The target was a DUF2867 domain-containing protein from the Terrabacteria group.

Target sequence: MSSSRLIRVHRIAADQEIRTTDNPSDYSDAFEVQTSSMDTRTAEQWSRALFEHAPRLVRWFLLLGWRWVLGLRLGPRPSSDHVFGWRIASREPDAIRLELHSTFMTAQLILRVASSTVVLTTNVFYTQRLARPLWAAVGMIHRQMIPYLLRRAASFPRLTIS

Starting minibinder sequence: SVEESERNARILERALLWVEGFLLGKYAIEGPPGDEEADAAVVAEFESVVSDFRAALREAGDPLLLRLFDEAAEKVLPLVREGLRKIDEAN

Co-folded model of the target and the binder:
């Protein structure tokens, strides 16, 4: 216990550079976590650690909200083209963009890996009037779940032997 | 339409039930059980979510949906209180 560092997750301003469309999102947030210099995971590996390696009960809870509440159309799990059912819209070693769609909204997750930080950006685009009130409830859960998931994933980096 | 508003209200009720599950799950893990301040904080957080819902629904301008949502919230709030009681009794 002598040298453990407190892992902090901070909400930061969503960066316009991260967005990949010309249309402004209806909702955006971003969360940043500090990472160990020993954490060499790619953006894809990080995003899988965030969702696919979460505890089983947490994973089921997330799927319930995405599918049952938001109506988001989840893809296959597991899949090389999806992270926990989220379609991989673009993939680079240091950045991955995930997308899901429903009749109410399009949800976009962008994870960027830098040398000592990871940033997860969430963009939501409303496609129906019901989306705004629906996100009002889901957003509260989202803003609590993301910091938890980021902190957890940062706490258990994979060992890399070079 | 009335049918659309009723369908949307059922979707919003599902959202409230999901919120209930989240808050009770968090309380079961983090609480201390039986703490009046912790119980009140959970209820307050649920009421804050309901308030945010209502604000968004007012902007949407569908009075029937707002009424149906209020009815759903009135049904779910007792479930939050009962869930807290059950968790407290189990611990």
């Amino acid at each position: 216990m002598s040298s453990s560092r407190l892992i902090r997750v901070h909400r930061i301003a969503a960066d316009q550079e991260i967005r990949t469309t010309d249309n402004p999102s209806d909702y955006s947030d971003a969360f940043e976590v500090q990472t160990s210099s020993m954490d060499t995971r790619t953006a894809e590996q990080w995003s899988r650690a965030l969702f696919e390696h979460a505890p089983r009960l947490v994973r089921w809870f997330l799927l319930l909200g995405w599918r049952w509440v938001l109506g988001l159309r989840l893809g296959p799990r597991p899949s090389s083209d999806h992270v926990f059912g989220w379609r991989i819209a673009s993939r680079e070693p240091d950045a991955i963009r995930l997308e899901l769609h429903s009749t109410f909204m399009t949800a976009q997750l962008i994870l960027r890996v830098a040398s000592s930080t990871v940033v997860l950006t969430t963009n939501v685009f409303y496609t129906q009037r019901l989306a705004r009130p629906l996100w009002a409830a889901v957003g509260m859960i989202h803003r609590q779940m993301i910091p938890y998931l980021l902190r957890r994933a940062a706490s258990f980096p994979r060992l890399t032997i070079s | 339409s009335v049918e659309e508003s009723e369908r949307n209200a059922r979707i919003l009720e599902r959202a409230l039930l999901w919120v209930e599950g989240f808050l009770l799950g968090k309380y079961a893990i983090e609480g201390p059980p039986g703490d009046e301040e912790a119980d009140a904080a959970v209820v307050a957080e649920f009421e804050s979510v309901v308030s945010d819902f209502r604000a968004a629904l007012r902007e949407a301008g569908d009075p029937l949906l707002l009424r149906l949502f209020d009815e759903a919230a009135e049904k779910v709030l007792p479930l939050v209180r009962e869930g807290l009681r059950k968790i407290d009794e189990a611990n």

All structures and effects on binding were predicted computationally, and none was measured.

Introducing W18→N + F22→H into helix 1 of the binder was predicted to lower binding sharply. In the starting design, W18 hydrogen-bonded to the backbone of target F61 and lay against target F61, L64, G65, V69, V138 and I141. Binder F22 met target F61, M140, I141, Q144 and M145. The variant could not be placed reliably on the target, so its contacts were unknown. Smaller, more polar side chains probably suited this largely hydrophobic surface poorly, although their separate effects were unresolved.

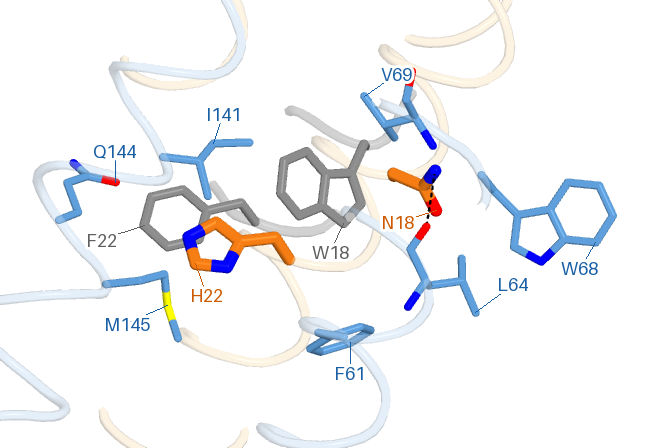
W18→N + F22→H with target F61, V69, I141 and M145, showing old side chains in gray, new ones in orange and target residues in blue. Here and below, any dashes link polar atoms that lie close in one sampled model; the text follows the consensus of the predictions, so the two can differ.

The binder bearing W18→N alone fell far below the starting design in predicted binding. Again, no reliable binding mode emerged, even with binder F22 retained. Asparagine is short and polar, and presumably could not cover the nonpolar target surface that the indole ring had occupied. The starting design remained the current lead.

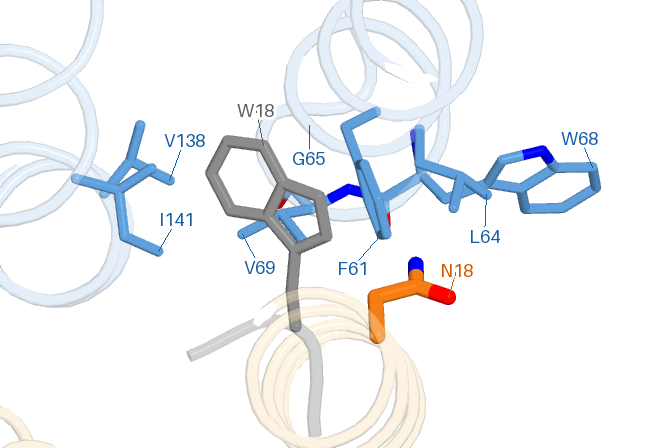
W18→N with target F61, L64, G65, W68, V69, V138 and I141.

The predicted effect of A60→I, in binder helix 2, was positive, and this variant became the current lead. Alanine had offered only a backbone hydrogen bond to target R129. Isoleucine kept that bond and added packing against target R129 and P133, while binder A56 lost contact with target R132. The larger aliphatic side chain probably helped by reaching surface that a methyl group could not.

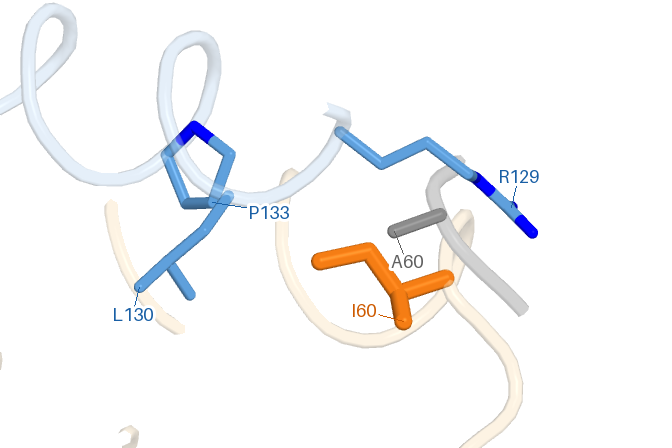
A60→I with target R129, L130 and P133.

Introducing F53→W + E59→Y into helix 2 was predicted to weaken binding, and the pair was not retained. Tryptophan preserved the phenylalanine's contacts with target P133 and A137 and added a hydrogen bond to the P133 backbone. Tyrosine exchanged the glutamate's salt bridge to target R132 for a backbone hydrogen bond to target R129. Elsewhere, binder L17 gained contact with target W68, but binder F22 and V49 lost target M140, and binder E45 lost its bond to target Q144. The bulkier residues may have shifted the binder at the expense of existing packing.

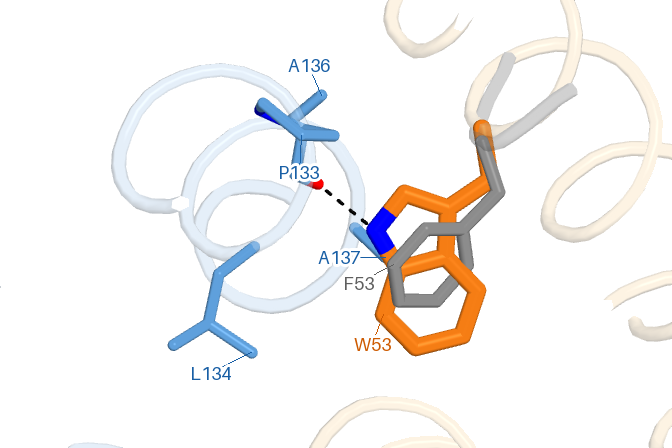
F53→W with target P133, L134, A136 and A137.

The binder bearing N8→P was predicted to perform like the current lead, which was kept. Proline rested against target L130, as asparagine had. Binder A56 regained target R132, while binder R14 lost a hydrogen bond that it made to the backbone of target W68 in the current lead. Proline usually disturbs helices, but may have been tolerated here because it lay fairly early in helix 1.

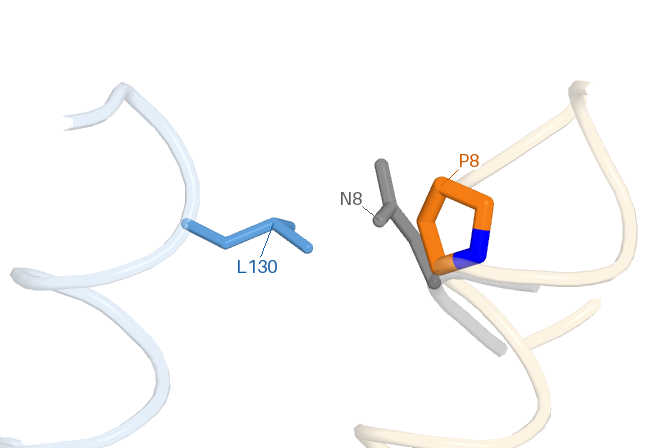
N8→P with target L130.

The computed effect of A15→L + F53→Y on binding was strongly negative. Binder A15, in helix 1, had only grazed target V69, L134 and V138, whereas leucine pressed against V69, L134 and A137. Tyrosine kept target P133 and A137, reached L134 and hydrogen-bonded to the P133 backbone. Binder L17 gained target W68, but binder F22 and V49 again parted from target M140. Added bulk may have kept the helices from seating properly despite the new local contacts, though neither substitution was tested alone.

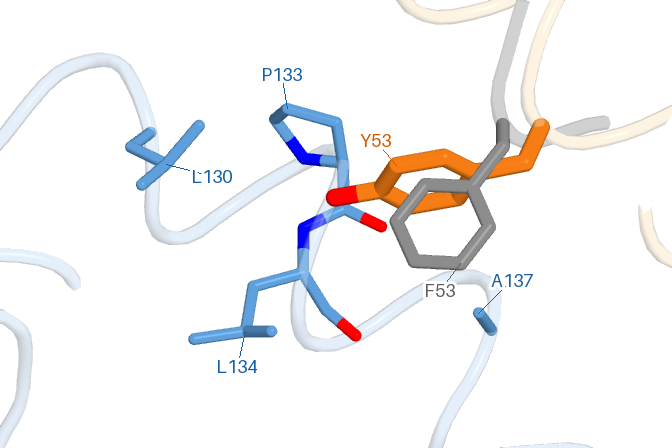
F53→Y with target L130, P133, L134 and A137.

Introducing A15→Y + F22→P reduced predicted binding severely. No dependable model of the complex was obtained, so any explanation rested on general chemistry. Tyrosine placed a large ring where alanine had already been close to the target. Proline removed the aromatic contacts with target F61, I141 and their neighbours, and could also have distorted binder helix 1. Either change might have accounted for the loss.

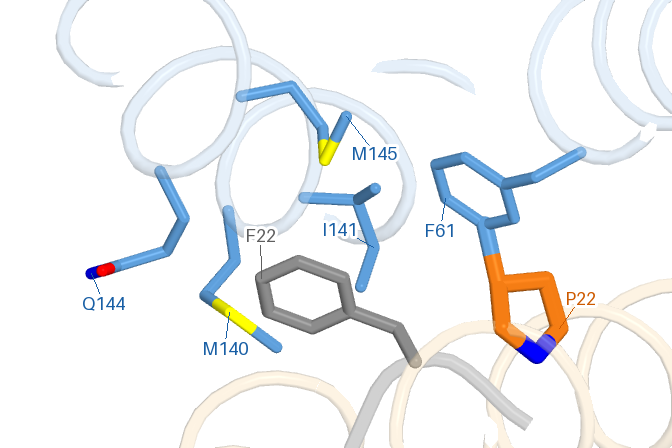
F22→P with target F61, M140, I141, Q144 and M145.

The binder bearing E45→H + E59→I, both in helix 2, roughly matched the current lead in predicted binding and was not carried forward. Histidine leaned on target M140 in place of the glutamate's hydrogen bond to target Q144, and binder V49 lost its own contact with M140. Isoleucine gave up the salt bridge to target R132 and only brushed that residue. Both polar interactions therefore appeared dispensable, unless the substitutions offset each other.

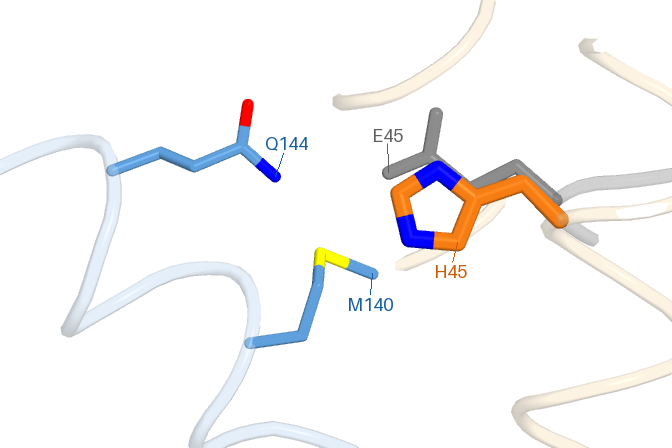
E45→H with target M140 and Q144.

The effect of W18→Q on modelled binding was negative. Glutamine preserved the hydrogen bond to the backbone of target F61 and still touched F61, V69 and I141, but no longer reached target L64, G65 or V138. Binder L23 and A56 picked up target M140 and R132, respectively, while binder R14 lost its bond to target W68. Glutamine's extra length may explain why the penalty was milder than with asparagine, yet the hydrogen bond apparently could not make up for the missing ring.

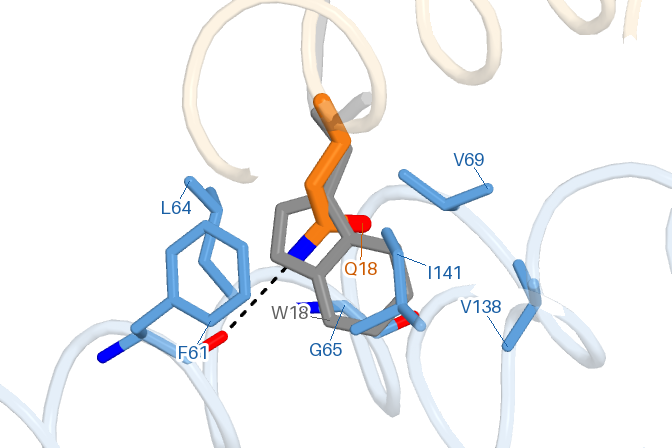
W18→Q with target F61, L64, G65, V69, V138 and I141.

Introducing K26→E + I60→Q was predicted to lower binding. Binder K26, in helix 1, had hydrogen-bonded to target Q144, which glutamate scarcely reached. Glutamine kept the isoleucine's contacts with target R129 and P133 and added a hydrogen bond to the R129 backbone. Binder F53 gained target L134, and the salt bridge between binder E59 and target R132 disappeared. The cost could have come from the charge reversal, the greater polarity at position 60, or both.

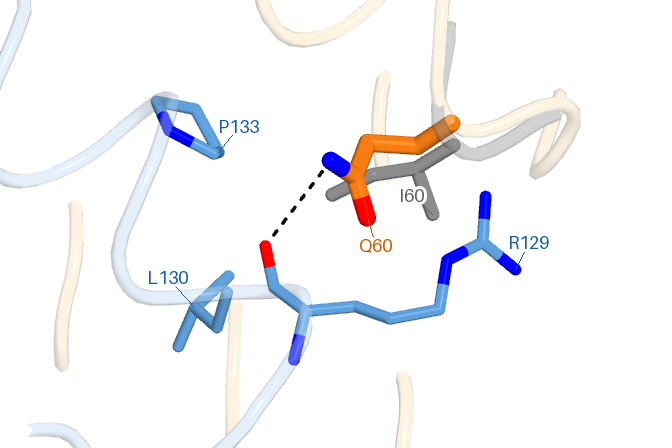
I60→Q with target R129, L130 and P133.

The binder bearing W18→F was computed to bind about as well as the current lead, which stayed in place. Phenylalanine gave up the hydrogen bond to target F61 and the contact with target V138, but still covered F61, L64, G65, V69 and I141. Set beside the glutamine variant, this suggested that aromatic packing mattered more at this position than hydrogen bonding. Binder A56 also recovered its contact with target R132.

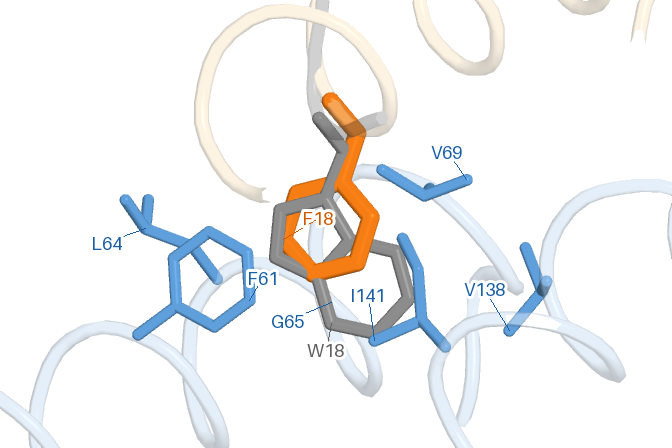
W18→F with target F61, L64, G65, V69, V138 and I141.

The predicted effect of L17→Y + E45→L was neutral, and neither was adopted. Tyrosine, in helix 1, lay against target W68, which binder L17 had only skimmed in the current lead. Leucine at position 45 lost the hydrogen bond to target Q144 and found no lasting contact. Binder K26 also lost its bond to Q144, and binder F22 its contact with target M140. Hydrogen bonds to Q144 thus seemed inessential, although the new ring may have compensated.

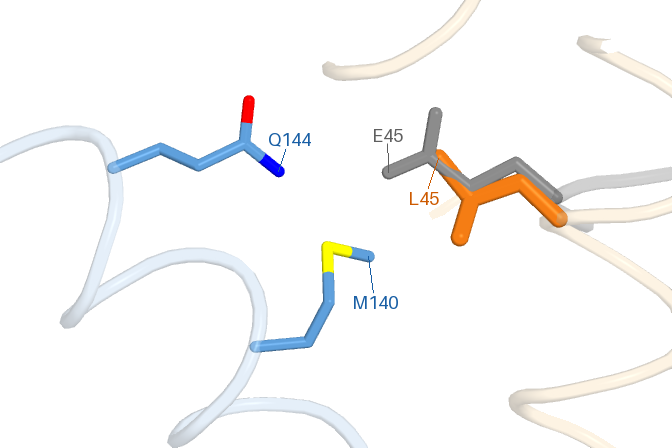
E45→L with target M140 and Q144.

Introducing W18→Y + L57→V was predicted to raise binding, and this variant, which retained A60→I, became the current lead. Tyrosine combined aromatic packing against target F61, L64, G65, V69 and I141 with the hydrogen bond to the F61 backbone, giving up only V138. Valine, in helix 2, touched target P133 as leucine had. Binder L12, L17 and V19 gained contacts with target P133, W68 and A137, respectively, while binder V49 lost A137. The slightly smaller side chains may have let helix 1 settle closer, but the gain could not be assigned to either alone.

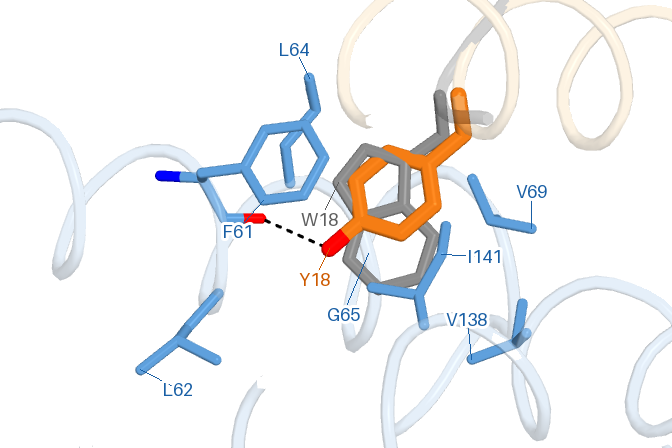
W18→Y with target F61, L64, G65, V69, V138 and I141.

The binder bearing R14→K + A15→L greatly underperformed the current lead in predicted binding. Lysine stayed against target W68 but lacked the arginine's hydrogen bond to its backbone. Leucine engaged target V69, L134, A137 and V138, where alanine had made little contact, and binder V19 lost A137. As in the earlier variants that enlarged position 15, crowding was a plausible cause, although that change was never isolated.

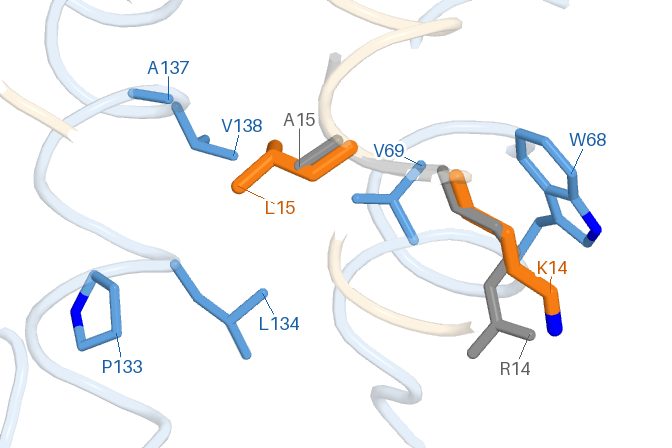
R14→K + A15→L with target W68, V69, L134, A137 and V138.

The effect of R14→E on predicted binding was negative, leaving the current lead unchanged. Arginine had both rested on target W68 and bonded to its backbone, whereas glutamate made only marginal contact with target W68 and V69. Binder L17 also lost W68. The shorter, anionic side chain cannot donate a hydrogen bond to a backbone carbonyl and was probably a poorer partner for the indole ring.

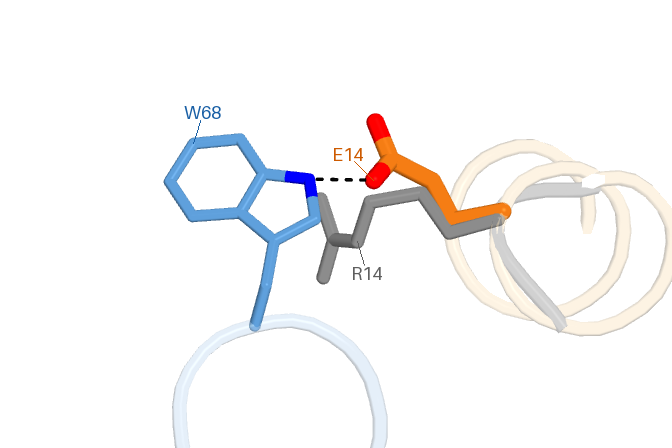
R14→E with target W68.

The best design overall carried W18→Y + L57→V + A60→I. Its interface was modelled with confidence, and it was predicted to bind far better than the starting design.

Final sequence: SVEESERNARILERALLYVEGFLLGKYAIEGPPGDEEADAAVVAEFESVVSDFRAAVREIGDPLLLRLFDEAAEKVLPLVREGLRKIDEAN

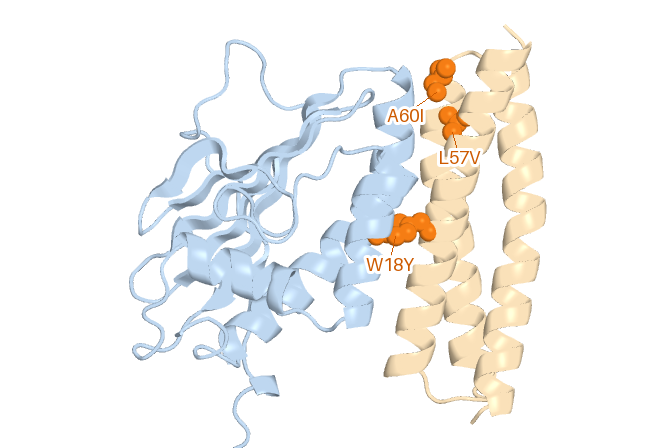
The final complex, with the target in pale blue, the binder in pale orange and side chains that differ from the start as orange spheres.

Overall, the predictions favored a binder that covered the target's hydrophobic helical surface without overfilling it. On binder helix 1, this meant an aromatic residue at position 18 facing target F61, V69 and I141, with tyrosine in the best design. That design also kept F22 against target M140 and M145, arginine at 14 beside target W68, and a small alanine at 15. On helix 2, the favored set was F53, V57 and I60 around target P133, with I60 also meeting target L130 in the final complex. Binder positions 8, 45 and 59 appeared more permissive. The predictions disfavored polar amides at 18 and an acidic residue at 14. On the less certain evidence of paired substitutions, they also argued against larger residues at 15 or 53, histidine or proline at 22, and glutamate at 26 together with glutamine at 60.